Replacements in an antibody Fv against TnpV

The target is the TnpV protein from Eubacteriales.

Target sequence (residues cited without a prefix): MELKDTIDLMTSEDYKDRFKAEYYQTKIRYDKLHKMLVKNEAGVLDFTPTVPISKLMEQKRYMGEYLRMLEIRAAIENIDL

Starting Fv (heavy chain H: and light chain L:, each numbered sequentially): VH: EVQLVESGGGLIQPGGSLRLSCVVSGFTLRNYNMSWIRQAPGKGLEWVSVIGRRGRTHYADSVKGRFTISRDSSQNTLYLQMNSLRAEDTAVYYCARVQNALDAWGQGTLVTVSS VL: DIQMTQSPSPLSASVGDRVTITCQASQDIGFFLNWYQQKPGKAPKLLIHDTSSLQAGVPSRFSGSGSGTDFTFTISSLQPEDIATYYCQQDFGVYYTFGGGTKVEIK

In silico complex, binder last:
Amino acid sequence: MELKDTIDLMTSEDYKDRFKAEYYQTKIRYDKLHKMLVKNEAGVLDFTPTVPISKLMEQKRYMGEYLRMLEIRAAIENIDL
Amino acid sequence: EVQLVESGGGLIQPGGSLRLSCVVSGFTLRNYNMSWIRQAPGKGLEWVSVIGRRGRTHYADSVKGRFTISRDSSQNTLYLQMNSLRAEDTAVYYCARVQNALDAWGQGTLVTVSS
Amino acid sequence: DIQMTQSPSPLSASVGDRVTITCQASQDIGFFLNWYQQKPGKAPKLLIHDTSSLQAGVPSRFSGSGSGTDFTFTISSLQPEDIATYYCQQDFGVYYTFGGGTKVEIK
């Protein structure tokens, strides 16, 4: 799923669809950040980040914590992710 | 126009050595990660090695300690030094550019390891 | 190592048929899966990167979908020039792992 695939969910009248949109948009960005950080540590990233790596690692940690909380909320509210 | 041209393949006995070359044009080699991929006759694709644009190298377990990837950026040439060759190393060897994915490939050079 | 299991192999279909190839990863790889086409005697060609993003110049009859461990490659209407072997490849880690390939033939 790409970000463009979440547009209909994001604008849905159903709050469960809007919840899914928030989750998928965050997860897509998180997975891209994760891959970038892994490639950088392995020395095979194909560009040079302008933001310090330590800050990007902090961002990834916060996004991961947020995703975990969304997964917990989805389980409580019976939202199928 | 992006082009990659492999050379240096041939017939060699087990235990021998070969060095493959990949001359690139249409881009600056040192700005990209570069990879070798091989394909045994009638078989699928197998990744062999990568060199990052800053020089870090990685190898498939099947070739670690025997193969060395390197480059000469002044000549826009990627190399694969293959030592202690075995029959299972028989394959067409492709060089490829990494830009998100393996987006440009050479036509390959055949290495045959046989008694 | 991330194992990639590709099916079917081989596959025969008629011109105009919808062709579907599946690829399964041994662990969650997000969307980091690419598809390559290899015609007989030729080098592989990248068709699709990141699950569903078509490379420039790739016909719209080719598409990809999936996430996590299960991925699908589709040719909506098979053409004679689509005779080739198709490979999936994971790009989640440092190492690349290819599927075993699916040879597509016209019957």

All structures and binding changes here are computed predictions, and none was measured in the lab.

1. The first trial makes two replacements, R to V at position H:56 and Y to R at position L:96. H:R56 hydrogen-bonds to the backbone of A42 and rests against A42 and G43, while L:Y96 only grazes K39. The modelled interface deteriorates, and the starting design remains the incumbent. The variant has no reliable pose to inspect. Valine cannot supply that side-chain hydrogen bond, and arginine near K39 may be repelled, so either could be responsible.

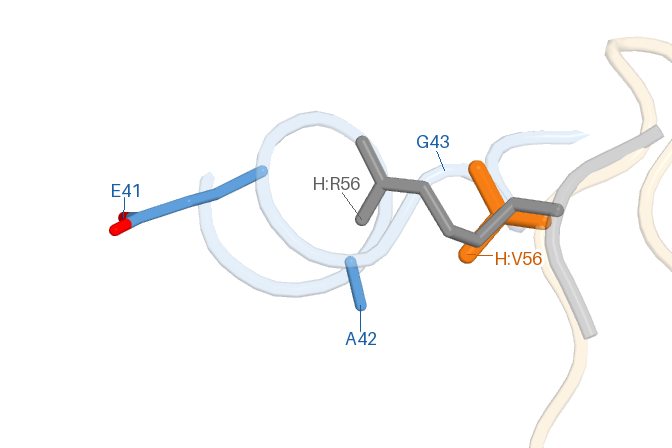
R to V at H:56 near E41, A42 and G43, overlaid on the earlier pose, with the old side chain gray, the new one orange and target residues blue. These views use one predicted model apiece and draw its polar contacts as dashes; the text goes by what most predictions agree on, which may be fewer bonds.

2. Next come S to K at position L:53, where serine hydrogen-bonds to E2, and Y to D at position L:96, beside K39. The modelled interaction gets much stronger, making this the incumbent. L:K53 only brushes E2, and L:D96 has no lasting target contact. L:D91 trades its salt bridge to K39 for a backbone hydrogen bond, L:F92 gains packing on K35, and H:R53 loses its hydrogen bonds to F47 and T48. These contacts hardly explain so large a gain, though both new charges may complement nearby target residues at longer range.

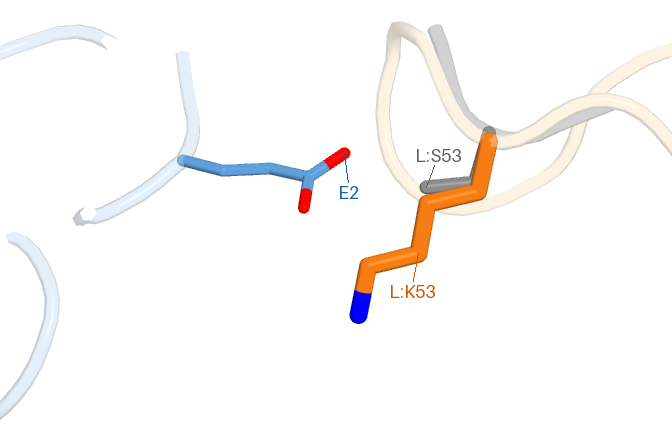
S to K at L:53, shown with E2.

3. This trial pairs D to E at position L:50 with G to A at position L:93. The aspartate has no consistent contact, and the glycine's backbone hydrogen-bonds to K39. The modelled interface improves, and both replacements are carried forward. L:E50 just reaches K32, L:A93 keeps the backbone bond, and H:R53 regains its bond to T48. Glutamate's extra methylene plausibly brings its charge closer to the lysine, while alanine may steady the loop.

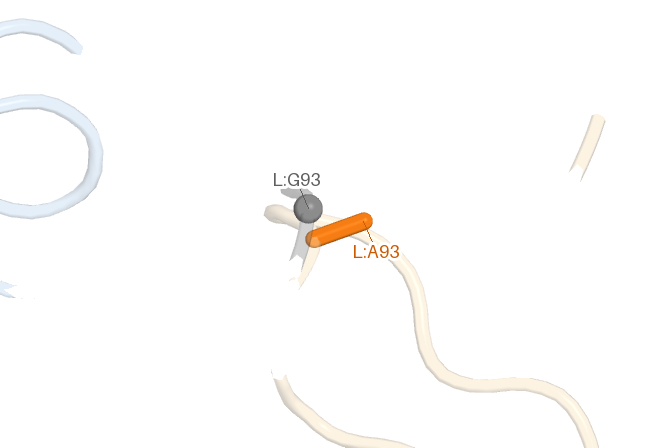
G to A at L:93, with no target residue near enough to be drawn.

4. The replacements are G to S at position H:52 and F to I at position L:32. The glycine lightly touches G43 and V44, and the phenylalanine lies against D31, K32 and K35 on a target helix. The result is a much weaker modelled interaction, so the incumbent stays. No dependable pose emerges. Isoleucine may cover the long lysine side chains less well than a flat ring, or serine may crowd the target loop.

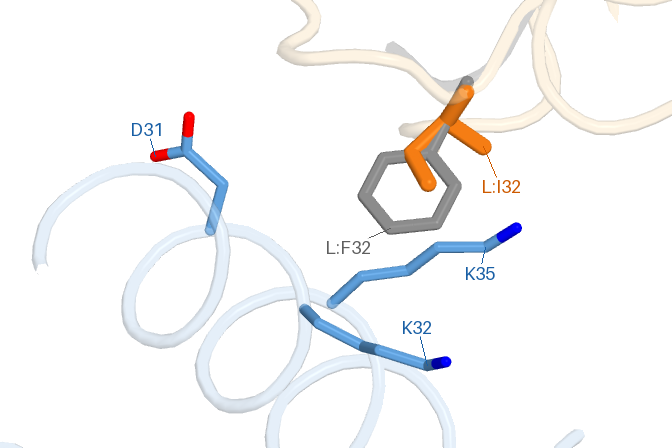
F to I at L:32, overlaid on the earlier pose, with D31, K32 and K35.

5. Three replacements go in together: N to S at position H:33, R to N at position H:53 and A to E at position L:93. H:N33 packs against V44 and hydrogen-bonds to its backbone, H:R53 contacts D46 and bonds to T48, and the L:A93 backbone bonds to K39. The modelled interface deteriorates sharply, and none is kept. With the pose uncertain, I can only infer that shortening two side chains loosens the hold on the V44 to T48 loop. The glutamate may also contribute.

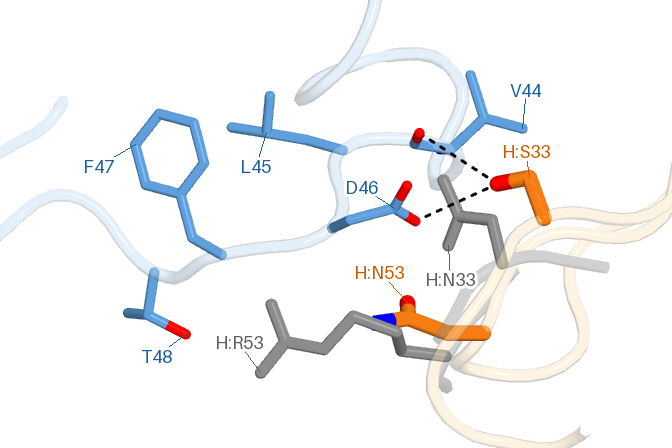
R to N at H:53 and N to S at H:33, beside target residues V44 through T48.

6. Here the changes are G to Y at position L:30, which skims D31, and V to Y at position L:94, which packs against A42. The modelled interaction gets far weaker, leaving the incumbent in place. The tyrosines do pack against D31 and A42 respectively, and L:E50 forms a salt bridge with K32, although H:H58 loses its packing on A42. The contacts give no clear cause, but one or both rings may be too bulky.

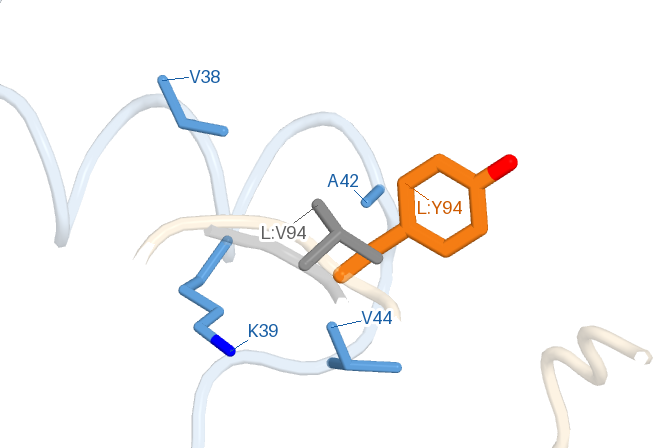
V to Y at L:94, with V38, K39, A42 and V44.

7. This trial combines H to L at position H:58 with F to W at position L:32. The histidine touches A42 and hydrogen-bonds to its backbone, and the phenylalanine covers D31, K32 and K35. A large deterioration of the modelled interface follows, and the incumbent holds. The binder cannot be placed with confidence. Leucine lacks histidine's hydrogen-bonding groups, and tryptophan may be too large for a space that suits phenylalanine.

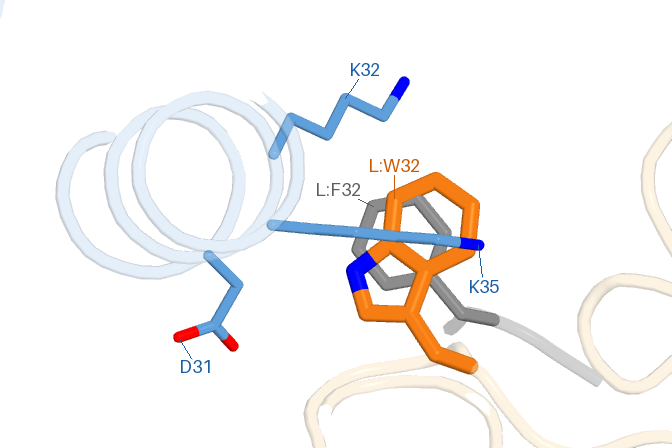
F to W at L:32, with D31, K32 and K35.

8. Two arginines change, R to F at position H:53 and R to A at position H:56. The first contacts D46 and bonds to T48, and the second now leans on G43. The modelled interaction gets weaker, so both arginines stay. H:F53 packs against D46 and F47, and H:A56 still meets G43, but the T48 bond is gone. Packing alone probably cannot substitute for a hydrogen-bond donor and positive charge beside this acidic loop.

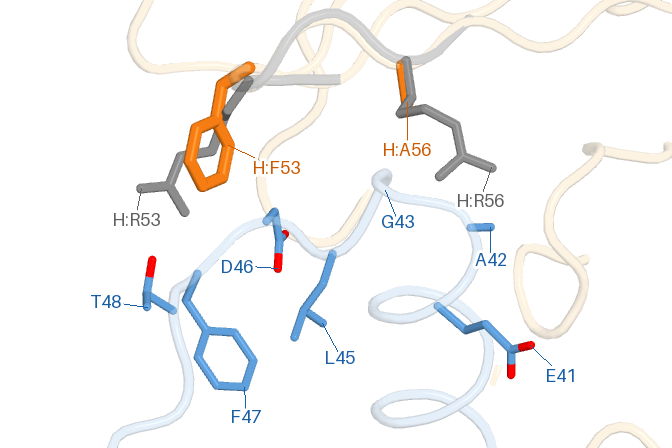
R to F at H:53 and R to A at H:56, with E41 through G43 and L45 through T48.

9. Now it is N to T at position H:33, the residue holding V44, and G to D at position L:30, at the edge of D31. The modelled interface deteriorates badly, and the pair is discarded. There is no trustworthy pose. Threonine, like serine in trial 5, may be too short to reach the V44 backbone, and the new aspartate could be repelled by D31.

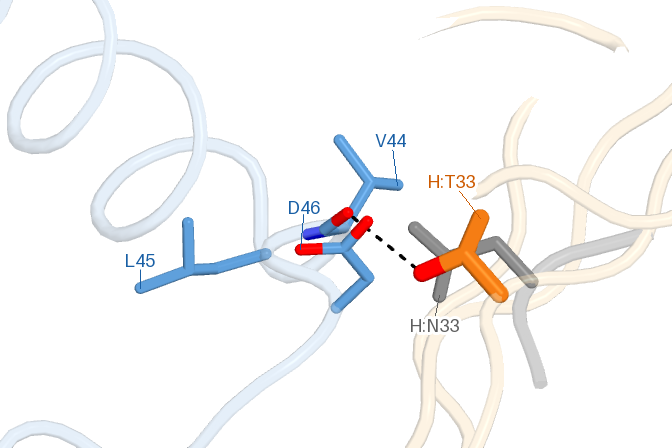
N to T at H:33, with V44, L45 and D46.

10. The replacements are F to V at position L:32, over D31, K32 and K35, and S to D at position L:52, where serine hydrogen-bonds to E2. Against the incumbent, the modelled interaction gets much weaker, and neither is adopted. The pose is again unresolved. Valine offers less surface than the ring, and aspartate puts a negative charge beside E2. Smaller and larger residues at L:32 have now fared poorly, though always alongside another replacement.

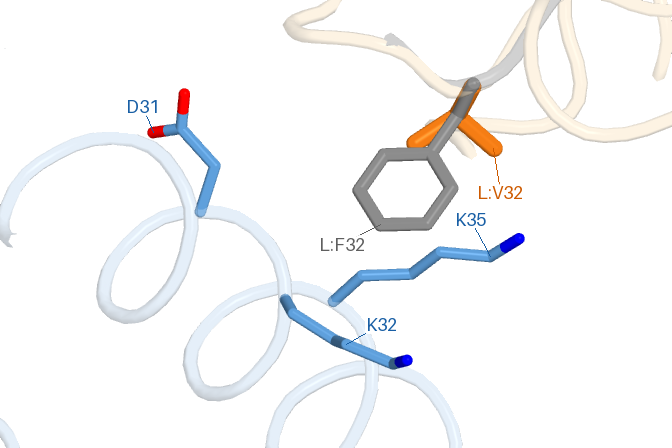
F to V at L:32, overlaid on the earlier pose, with D31, K32 and K35.

11. This trial takes G to A at position L:30, which barely meets D31, and F to Y at position L:92, which lies against H34 and K35. The modelled interface improves, giving a new incumbent. L:A30 packs against D31, and L:Y92 keeps H34 but no longer packs on K35. L:E50 forms a salt bridge with K32, and L:K53 settles against E2. A methyl may fill the gap at L:30 without tyrosine's bulk or aspartate's charge, though L:Y92 could equally contribute. The salt bridge also appeared in trial 6, so it is no guarantee of a gain.

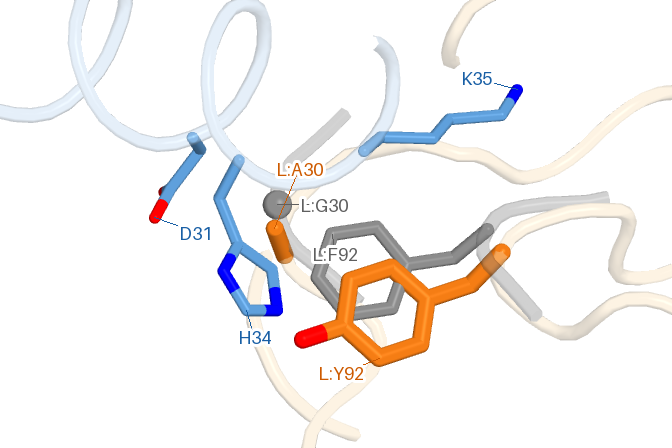
F to Y at L:92 and G to A at L:30, with D31, H34 and K35.

12. Next are N to E at position H:100, whose backbone hydrogen-bonds to D46, and Y to K at position L:95, which has no stable target contact. The modelled interaction is essentially unchanged, and the incumbent is retained. H:E100 keeps the bond, L:K95 stays clear of the target, and L:V94 gains contact with V44. A bond made through the backbone probably explains why H:100 tolerates a different side chain.

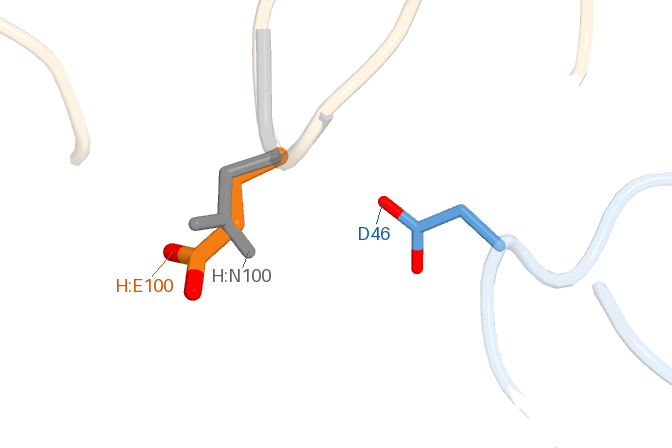
N to E at H:100, shown with D46.

13. This trial makes V to I at position H:98, E to D at position L:50 and K to S at position L:53. H:V98 grazes D46, L:E50 pairs with K32, and L:K53 rests against E2 while sitting near the like charge of K32. The modelled interface deteriorates greatly, so the incumbent stands. H:I98 still only grazes D46, L:D50 loses the salt bridge and brushes E2, and L:S53 has no steady contact. Both light-chain replacements restore starting residues, which suggests that the longer, charged pair matters, without showing which member matters more.

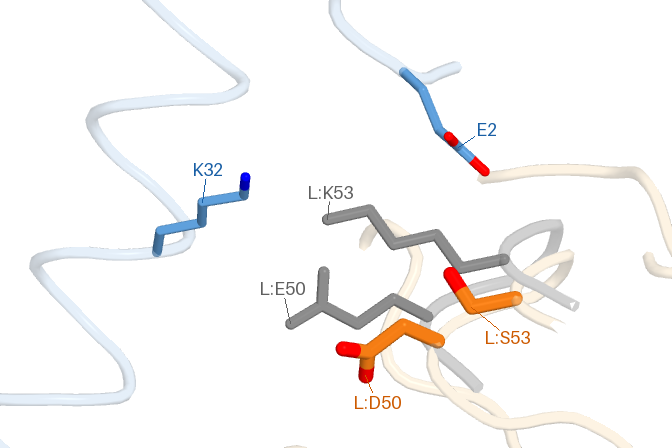
K to S at L:53 and E to D at L:50, with E2 and K32.

14. The replacements are V to P at position H:98, N to E at position H:100 and L to V at position L:33. H:V98 lightly touches D46, the H:N100 backbone bonds to it, and L:L33 has no regular target contact. This time the modelled interaction gets stronger, and all three join the incumbent. Their own contacts are unchanged, but H:V50 now packs against V44 and L:F31 against D31. Since H:E100 was part of a neutral pair in trial 12, I suspect that proline or valine helps indirectly by shaping its loop.

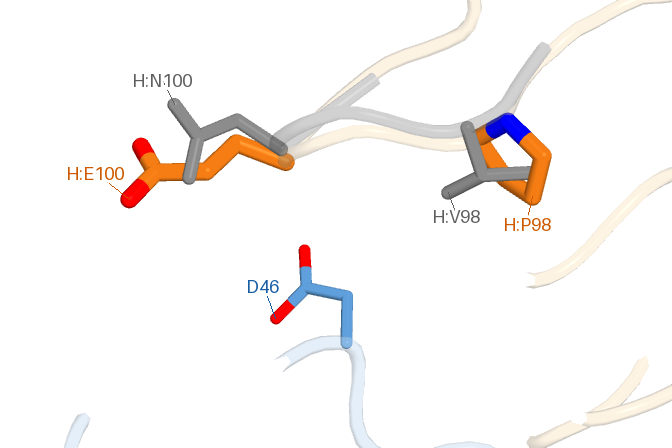
N to E at H:100 and V to P at H:98, shown with D46.

15. Here E to Y at position L:50, the salt-bridge partner of K32, accompanies A to S at position L:93, whose backbone bonds to K39. The modelled interface deteriorates steeply, and the incumbent is kept. L:Y50 packs against E2 and K32, L:S93 preserves the backbone bond, and L:K53 gains a salt bridge to E2. However, L:F31 shifts to M1 and loses I28, D31 and K32. Losing the charge pair with K32 and displacing that ring are the likeliest causes.

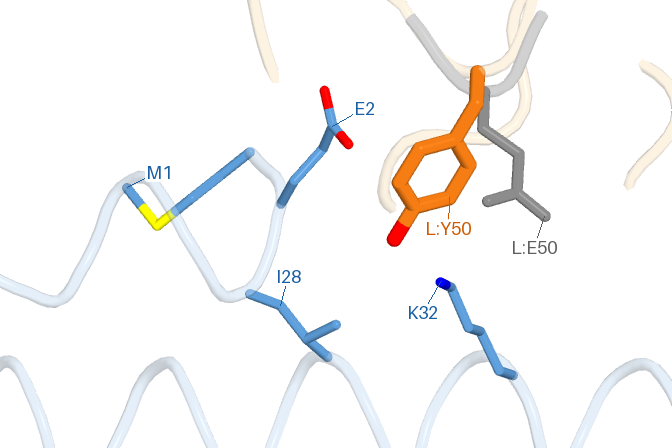
E to Y at L:50, with M1, E2, I28 and K32.

The best design overall comes from trial 14. Its predicted pose is confident, and its modelled interaction is much stronger than that of the start.

Final sequence: VH: EVQLVESGGGLIQPGGSLRLSCVVSGFTLRNYNMSWIRQAPGKGLEWVSVIGRRGRTHYADSVKGRFTISRDSSQNTLYLQMNSLRAEDTAVYYCARPQEALDAWGQGTLVTVSS VL: DIQMTQSPSPLSASVGDRVTITCQASQDIAFFVNWYQQKPGKAPKLLIHETSKLQAGVPSRFSGSGSGTDFTFTISSLQPEDIATYYCQQDYAVYDTFGGGTKVEIK

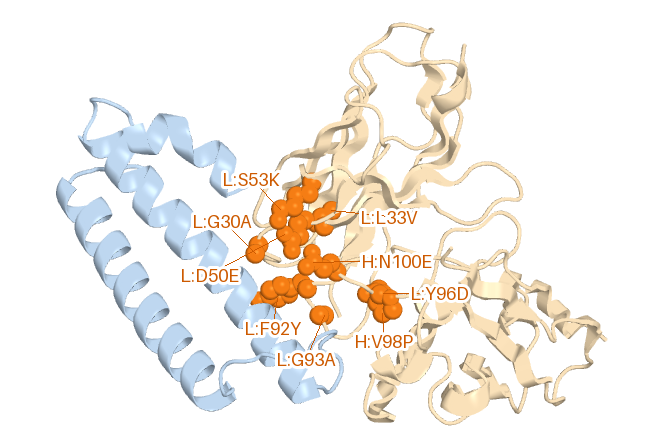
The final complex, with the target pale blue, the binder pale orange and side chains that differ from the start as orange spheres.

Along the target helix, the predictions favor aromatic packing: L:F31 on I28, D31 and K32, L:F32 on D31, K32 and K35, and L:Y92 on H34. They also favor acids that reach the lysines, L:E50 for K32 and L:D91 for K35, with L:S52 and L:K53 facing E2. Alanine suits L:30 beside D31 and L:93, whose backbone bonds to K39. L:D96 and H:P98 accompany gains despite little direct contact.

On the stretch from A42 to T48, the predictions favor polar side chains that can bond to the target backbone, namely H:N33, H:R53 and H:H58, with H:R56 packing alongside. H:100 binds through its own backbone and accepts asparagine or glutamate.

They disfavor resizing L:F32, shortening or removing those heavy-chain donors, placing acids beside E2 or D31, and adding large rings at L:30, L:50 or L:94. Every trial changes several residues, so each single-position preference remains an inference.